User: A phenylalanine in a loop stands out at this site on a phage protein. What surrounds it, and where does the 63-residue minibinder sit?

Target sequence: MAREIKSFNMFGVHYTSRQFSAVDGLSMMSEIQSVPPEELLKGTDVLAHPEDHPEGIWLPLTAANINLYVVDRAKVIAPVQVLALLSEVVTDWNFGFLKDWTGVKIPSRFVEDIKSVKTAHSPSVVASLVANGSASMRELEEYYSTQDAFKMIDIMTAKSVNEALASEASHNRIKKG

Starting binder: MSKEELLIKEVFQMFKNEGYDEKDIKEFLEEYKKNNPEMEPYDYDAIIEEGEKFLKKKRKKRQ

The two are predicted to dock like this:
């Protein structure tokens, strides 16, 4: 578990993109459509070749650098289309895991007791992980990705379900005995 | 325009500018799309590499 870095070439231009922290990604998820490009791309750098660095220099994707360097080297694809695709790649890199994410199954008889831990899209995800001792706030802000936070929530949920099943089994033996 | 259509447009024009026959470029792209139905914009280097192999082989046969 850690924030991973992806390196790729898109239309002749090289990028690196680091996964958002768990805190940053969870904050963005419900409002991803309204996130400005420079915020969405804040973990993404571009390899640029300005006149003073013909060998290449990695630059952050500020609004100015987006306008200058997020382009098709071959000039076939309009810059606005390149930016849209780059944004899609970065969004999928950070949140694409959700397409197939089913999470740990909670038997319906335990849902009321467990459901506060299962709120993956709220501030309570961070609070739940910290309160449970699964991660520190600093680790969720700096080290763990959003996907890591979802994995930790699943581990916590599985533990809670197993404890509920064990408690139920113990109660049934006493009752029968 | 879809990400696949943009990628195909880019690759077609690049090989056309390098002087490859348009029929051969279209044949390559149709075969590539058949074998890679989930194309991504970051597949660019792989597509170019495979395209050069295919198109150079076709040009050699025409000679």
């Amino acid at each position: 578990m850690a924030r991973e870095i992806k390196s790729f070439n898109m239309f002749g231009v090289h990028y690196t993109s680091r996964q958002f922290s768990a805190v940053d990604g969870l904050s963005m998820m419900s409002e991803i459509q309204s996130v400005p490009p420079e915020e969405l791309l804040k973990g993404t750098d571009v390899l640029a070749h300005p006149e003073d660095h013909p060998e290449g220099i990695w630059l952050p994707l500020t609004a100015a650098n987006i306008n200058l360097y997020v382009v098709d080297r071959a000039k076939v694809i309009a810059p606005v289309q390149v930016l849209a695709l780059l944004s899609e790649v970065v969004t999928d890199w950070n949140f694409g895991f959700l397409k197939d994410w089913t999470g740990v199954k909670i038997p319906s008889r335990f849902v009321e007791d467990i459901k506060s831990v299962k709120t993956a899209h709220s501030p309570s995800v961070v609070a739940s992980l910290v309160a449970n001792g699964s991660a520190s706030m600093r680790e969720l802000e700096e080290y763990y990705s959003t996907q890591d936070a979802f994995k930790m929530i699943d581990i916590m949920t599985a533990k809670s379900v197993n404890e509920a099943l064990a408690s139920e089994a113990s109660h049934n033996r006493i009752k029968k005995g | 325009m879809s990400k696949e259509e943009l990628l195909i447009k880019e690759v077609f024009q690049m090989f056309k500018n390098e002087g490859y026959d348009e029929k051969d470029i279209k044949e390559f792209l149709e075969e590539y799309k058949k074998n890679n139905p989930e194309m991504e914009p970051y597949d660019y280097d792989a597509i170019i590499e495979e395209g050069e192999k295919f198109l150079k082989k076709k040009r050699k046969k025409r000679q």

Expert: The target's Phe11 follows a strand carrying Phe8, Asn9 and Met10. The site also includes a loop with Asp72, Ala74, Val76 and Ile77, and helical residues Gln81, Leu85 and Val89. The binder meets it with its first helix, a loop and its third helix. All structures and outcomes here are computed, and none has been checked by experiment.

User: What happens with tyrosine in place of the binder's Lys9 and glycine in place of Asp45?

Expert: Lys9, in the first helix, rests on the target's Val76, and Asp45, in the third, hydrogen-bonds to the target's Asn9. Predicted affinity is lower than at the start, and no reliable pose emerges. Glycine may loosen the helix, though either edit could be responsible.

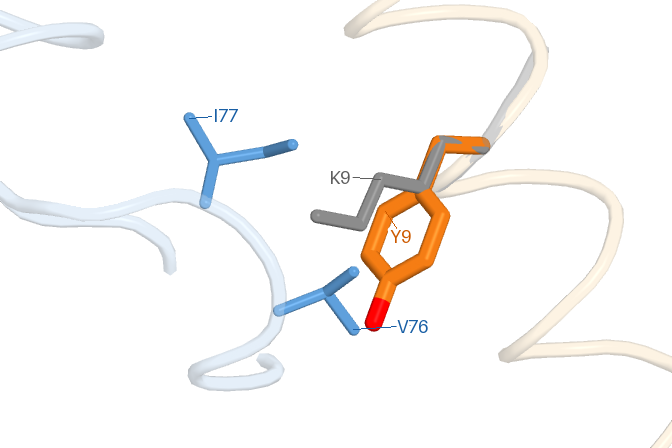
Tyrosine in place of Lys9, overlaid on the earlier pose near Val76 and Ile77, with the old side chain gray, the new one orange and target residues blue. Throughout, dashed lines are the polar contacts of just the one model drawn; the discussion ignores those that don't recur across predictions.

User: What about lysine in place of Glu10, aspartate in place of Asn17 and serine in place of Asp21?

Expert: Glu10, in the first helix, touches the target's Phe11 and lies near the like-charged Asp72. The other two make no lasting target contact. Computed binding goes down, and the binder's placement is uncertain. Removing a likely repulsion is apparently not enough.

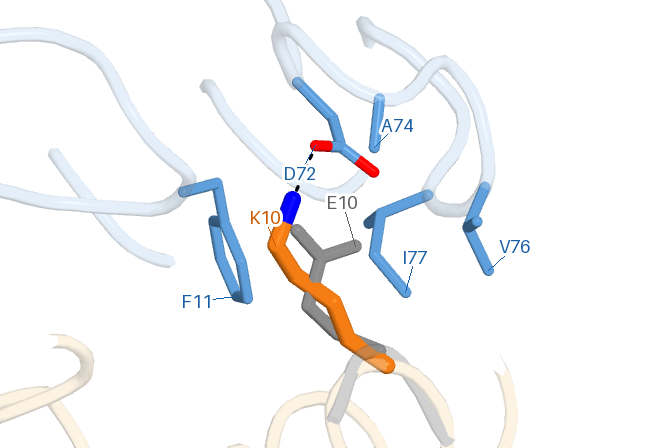
Lysine in place of Glu10, with the target's Phe11, Asp72 and Ile77.

User: And phenylalanine in place of Leu6, with serine in place of Asp45?

Expert: Leu6, in the first helix, lies against the target's Ile77, Gln81 and Leu85, while Asp45 bonds to Asn9. This variant is less likely to bind, by the model, and lacks a dependable pose. A rigid ring may fit poorly there.

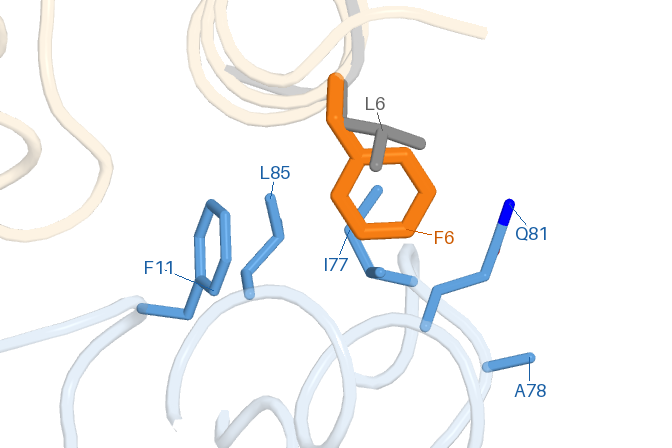
Phenylalanine in place of Leu6, overlaid on the earlier pose near Ile77, Gln81 and Leu85.

User: How about asparagine in place of Lys3 and arginine in place of Glu10?

Expert: Lys3, early in the first helix, grazes the target's Leu85 and Glu88, and Glu10 sits by Phe11 and Asp72. Predicted affinity decreases, with no settled pose. Again, a positive charge at position 10 seems insufficient.

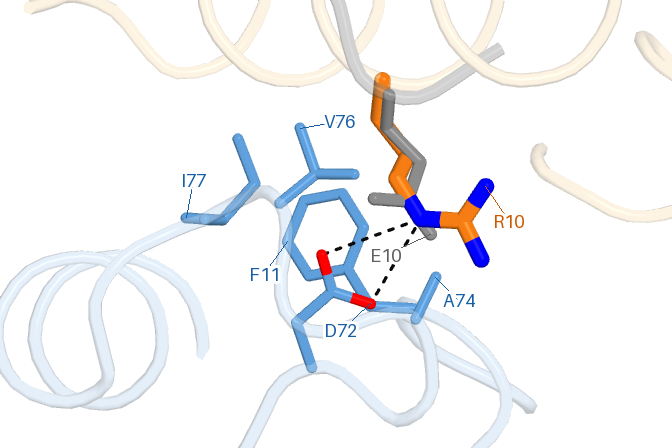
Arginine in place of Glu10, with the target's Phe11 and Asp72.

User: What of leucine in place of Gln13, glutamate in place of Pro41 and threonine in place of Asp45?

Expert: Gln13, in the first helix, touches the target's Val76. Pro41, in the loop, covers Met10, Leu85 and Val89, and Asp45 meets Asn9. Predicted binding is reduced, and the pose is unresolved. Putting a charge on Pro41's hydrophobic patch is one plausible cost.

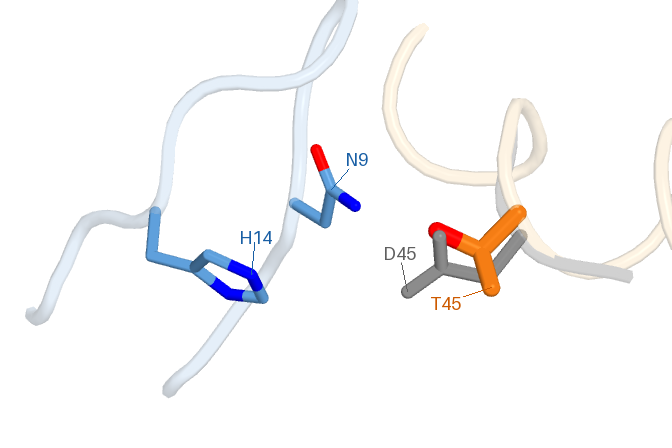
Threonine in place of Asp45, overlaid on the earlier pose near the target's Asn9 and His14.

User: Suppose lysine in place of Glu10 comes with aspartate in place of Glu40?

Expert: Glu10 neighbors the target's Phe11 and Asp72, while Glu40, in the loop, has no regular contact. Computed binding goes down, without a trustworthy pose. The other edit is mild, so suspicion falls on the lysine.

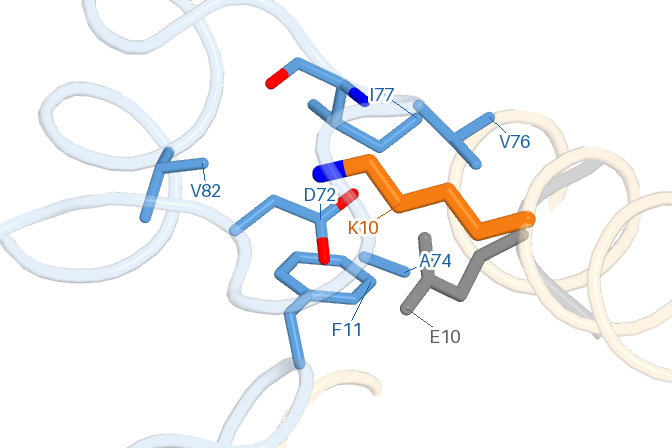
Lysine in place of Glu10, overlaid on the earlier pose near Phe11 and Asp72.

User: What about arginine in place of Lys9 and valine in place of Pro41?

Expert: Lys9 touches the target's Val76, and Pro41 covers Met10, Leu85 and Val89. Predicted affinity is much higher, making this the best design so far. Arg9 stays on Val76, and Val41 meets Met10 and Phe11. The binder's Glu10 gains contact with Asp72 and Ile77, while Leu6 leaves Leu85. Valine may let the loop settle differently while staying hydrophobic, but arginine could contribute too.

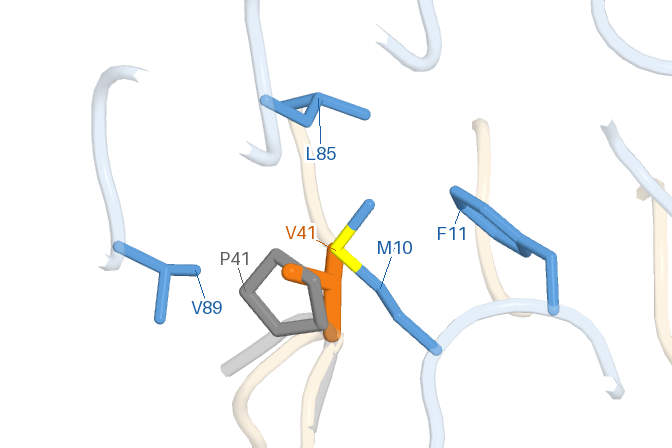
Valine in place of Pro41, with the target's Met10, Phe11, Leu85 and Val89.

User: From there, what do histidine in place of Glu10, threonine in place of Tyr42 and aspartate in place of Tyr44 do?

Expert: Glu10 now touches the target's Phe11, Asp72, Ala74 and Ile77. Tyr42, in the loop, lies on Phe8 and Val89, and Tyr44, in the third helix, on Asn9, Phe11 and Gly12. Predicted affinity increases, and all three edits carry forward. His10 keeps Phe11 and hydrogen-bonds to Asp72 and the Gly12 backbone. Thr42 keeps both of tyrosine's partners, while Asp44 touches Asn9 and also bonds to the Gly12 backbone. The gain plausibly comes from trading a repulsion for hydrogen bonds.

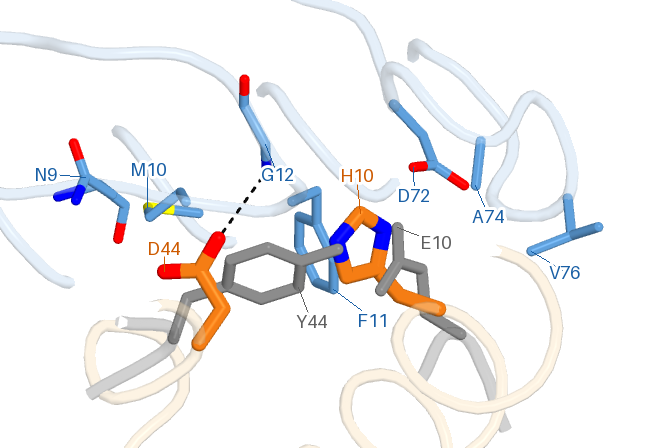
Histidine in place of Glu10 and aspartate in place of Tyr44, with the target's Asn9, Phe11, Gly12 and Asp72.

User: And tyrosine in place of Lys3, with isoleucine in place of Leu6?

Expert: Lys3 now touches the target's Leu85 and forms a salt bridge with Glu88, and Leu6 rests on Phe11 and Ile77. Computed binding goes down sharply against the best design so far. Tyr3 keeps Leu85 and hydrogen-bonds to Glu88, while Ile6 adds Gln81 and Leu85. Losing the charge pair, or branching close to the helix backbone, may outweigh the extra contact.

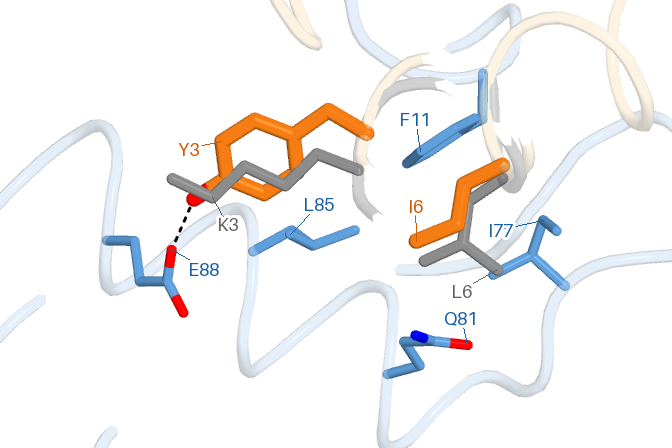
Isoleucine in place of Leu6 and tyrosine in place of Lys3, with Phe11, Ile77, Leu85 and Glu88.

User: How about glutamate in place of Leu7 and glycine in place of His10?

Expert: Leu7, in the first helix, only brushes the target's Phe11, whereas His10 lies against it and bonds to Gly12 and Asp72. The variant is far less likely to bind, by the model, and has no clear pose. Glycine cannot make those side-chain interactions and may weaken the helix.

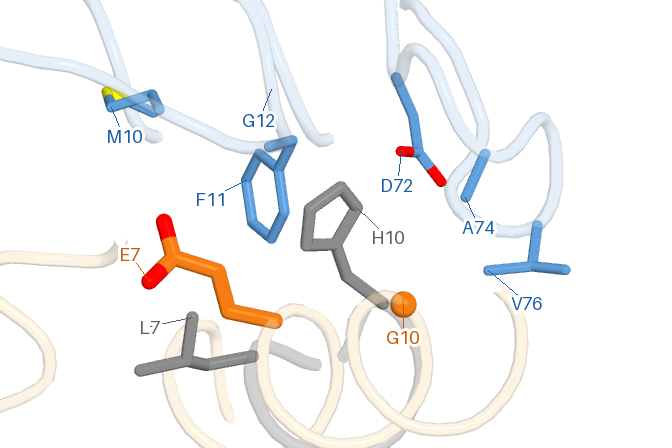
Glycine in place of His10 and glutamate in place of Leu7, overlaid on the earlier pose near Phe11, Gly12 and Asp72.

User: What of aspartate in place of Lys3 and asparagine in place of Asp44?

Expert: Lys3 pairs with the target's Glu88, and Asp44 bonds to the Gly12 backbone. Predicted affinity is lower. Asp3 brings a like charge near Glu88, and Asn44 touches Asn9 but loses the backbone bond. Either could explain the drop.

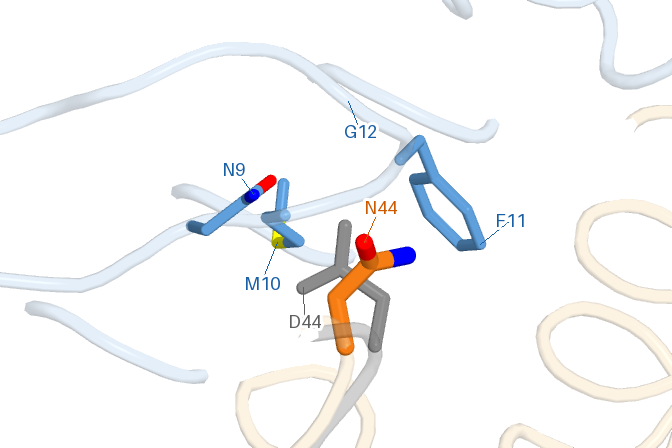
Asparagine in place of Asp44, with the target's Asn9, Phe11 and Gly12.

User: And valine in place of Leu6, with serine in place of Thr42?

Expert: Leu6 contacts the target's Phe11 and Ile77, and Thr42 contacts Phe8 and Val89. Predicted binding is greatly reduced. Both new residues keep those partners, so the contacts don't explain it. Smaller side chains may fill the space less snugly.

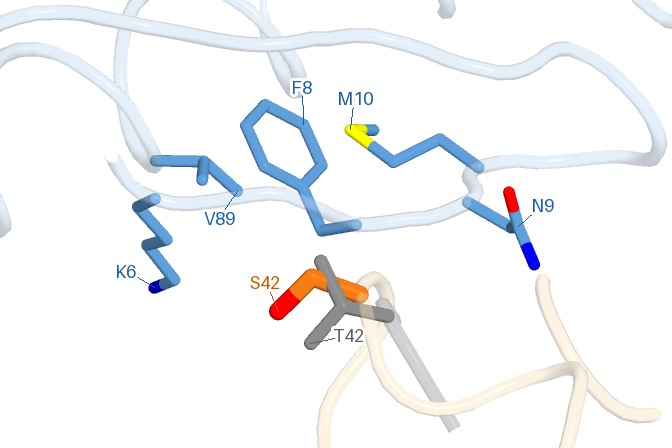
Serine in place of Thr42, with the target's Phe8, Met10 and Val89.

User: What about lysine in place of Leu6 and leucine in place of Asp45?

Expert: Leu6 sits on the target's Phe11 and Ile77, and Asp45 hydrogen-bonds to Asn9. Computed binding goes up, so this becomes the best design so far. Lys6 keeps both partners and reaches Gln81, perhaps because its flexible carbon chain can pack while its charge stays exposed. Leu45, a good helix former, touches Asn9 without the hydrogen bond, which therefore seems dispensable.

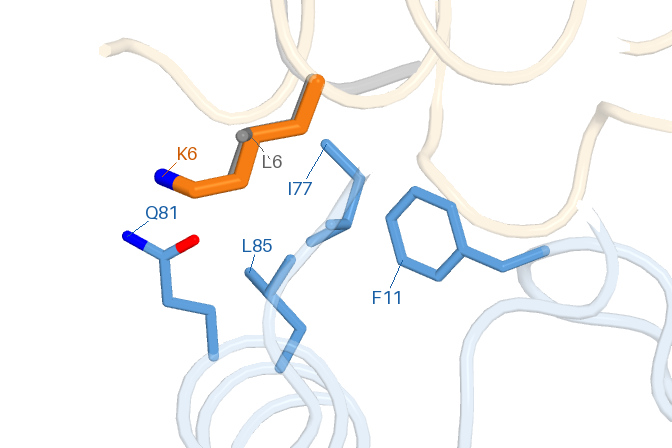
Lysine in place of Leu6, with the target's Phe11, Ile77 and Gln81.

User: How do aspartate in place of Gln13 and lysine in place of Gln63 fare?

Expert: Gln13 now lies on the target's Ala74 and Val76, while Gln63, at the binder's tail, has no stable contact. Predicted affinity decreases steeply, leaving no reliable pose. A short, charged side chain probably suits those nonpolar residues poorly.

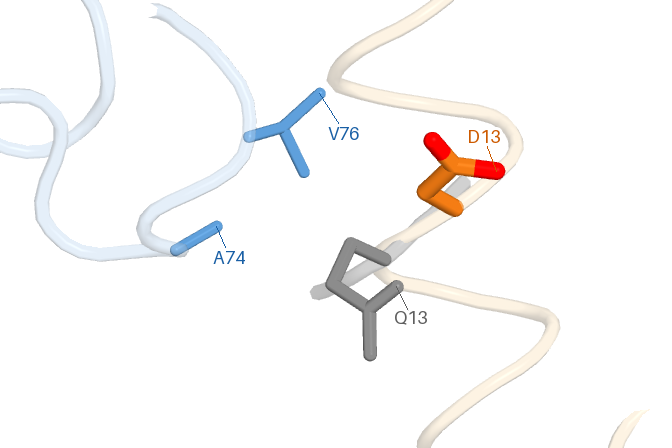
Aspartate in place of Gln13, with the target's Ala74 and Val76.

User: What about arginine in place of Lys6, leucine in place of Gln13 and glycine in place of Asp44?

Expert: Lys6 touches the target's Phe11, Ile77 and Gln81, and Gln13 touches Ala74 and Val76. Asp44 now lies against Asn9 and Met10 and bonds to the backbone of Phe11 and Gly12. Predicted affinity is much lower, and the placement is uncertain. Losing aspartate's hydrogen bonds is a likely cause, though the other edits may share the blame.

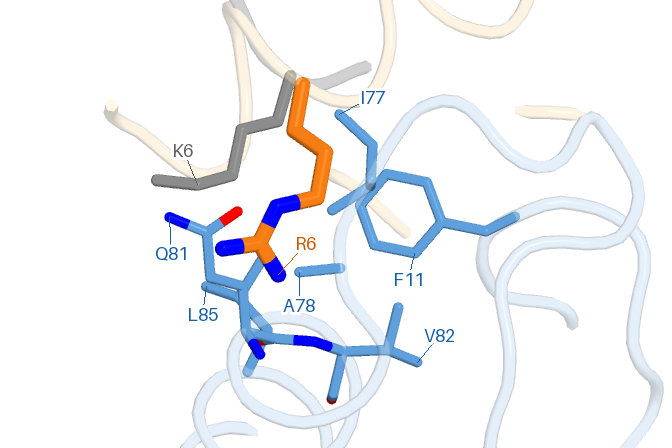
Arginine in place of Lys6, overlaid on the earlier pose near Phe11, Ile77 and Gln81.

User: And asparagine in place of Arg9, with lysine in place of Asp44?

Expert: Arg9 rests on the target's Val76, and Asp44 holds the backbone of Phe11 and Gly12. Predicted binding is strongly reduced, with no convincing pose. Lysine cannot accept hydrogen bonds from backbone amides as aspartate can, and asparagine may be too short to cover Val76.

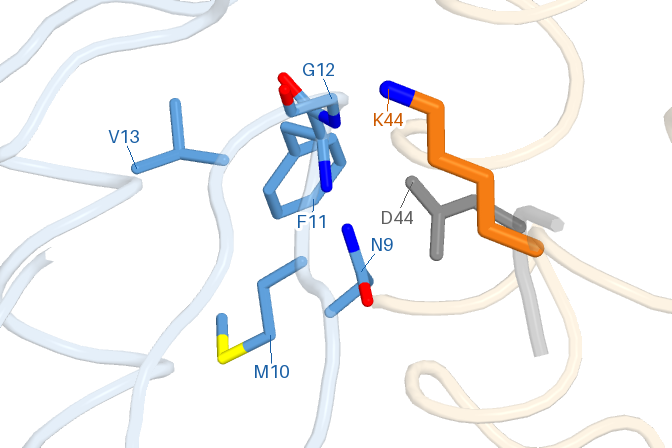
Lysine in place of Asp44, overlaid on the earlier pose near the target's Asn9, Phe11 and Gly12.

User: What of lysine in place of His10 and proline in place of Val41?

Expert: His10 lies on the target's Phe11 and bonds to Asp72, and Val41 now touches Met10 and Leu85. This variant is much less likely to bind, by the model, and its pose is unresolved. Lysine may lack the fit of histidine's ring, and proline undoes part of an earlier gain's pair of edits.

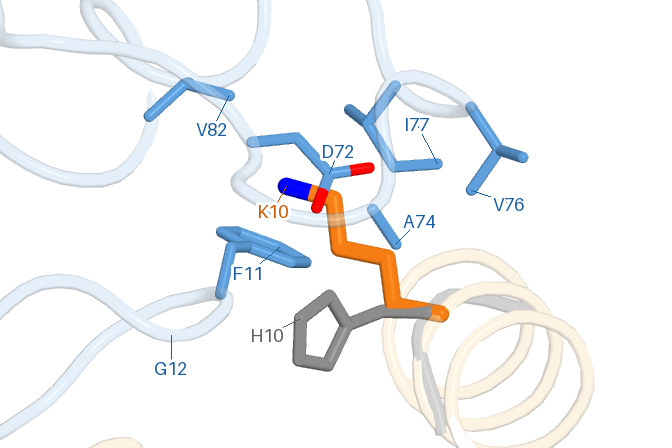
Lysine in place of His10, overlaid on the earlier pose near Phe11, Gly12 and Asp72.

User: Which design is best overall?

Expert: It is the variant that introduces Lys6 and Leu45, which also carries Arg9, His10, Val41, Thr42 and Asp44. Its predicted affinity is far higher than the starting binder's, and its interface is modelled with confidence.

Final binder: MSKEEKLIRHVFQMFKNEGYDEKDIKEFLEEYKKNNPEMEVTDDLAIIEEGEKFLKKKRKKRQ

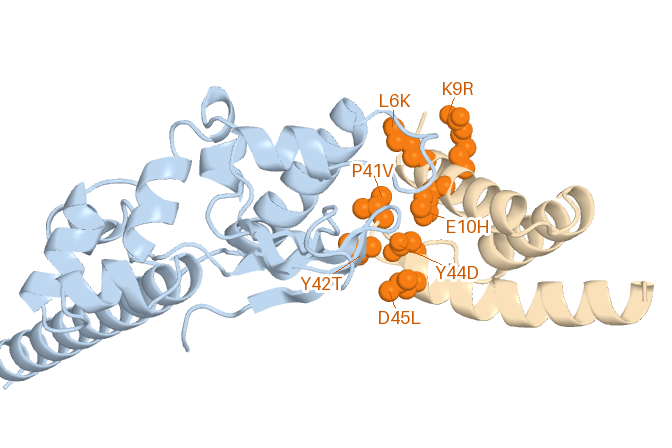
The whole final complex, with the target pale blue, the binder pale orange and side chains that differ from the start as orange spheres.

User: So what does this target want from a binder?

Expert: No edit appears alone, so individual preferences are inferences. The predictions favor enclosing the target's Phe11 loop, with histidine at binder position 10 to touch the ring and bond to Asp72, and aspartate at 44 to bond to the loop's backbone.

Along the first helix they favor long, flexible side chains: Lys3 on the target's Leu85, Lys6 on Phe11, Ile77 and Gln81, Arg9 on Val76, Gln13 on Ala74 and Val76, and Met14 on Ala74. The binder's loop suits compact, branched residues, with Val41 on the target's Met10 and Leu85, and Thr42 on Phe8, Met10 and Val89. Leucine serves at 45, against Asn9.

They disfavor lysine, arginine or glycine at 10, replacing Asp44, acidic residues at 3, 13 or 41, and isoleucine, valine or bulkier groups at 6.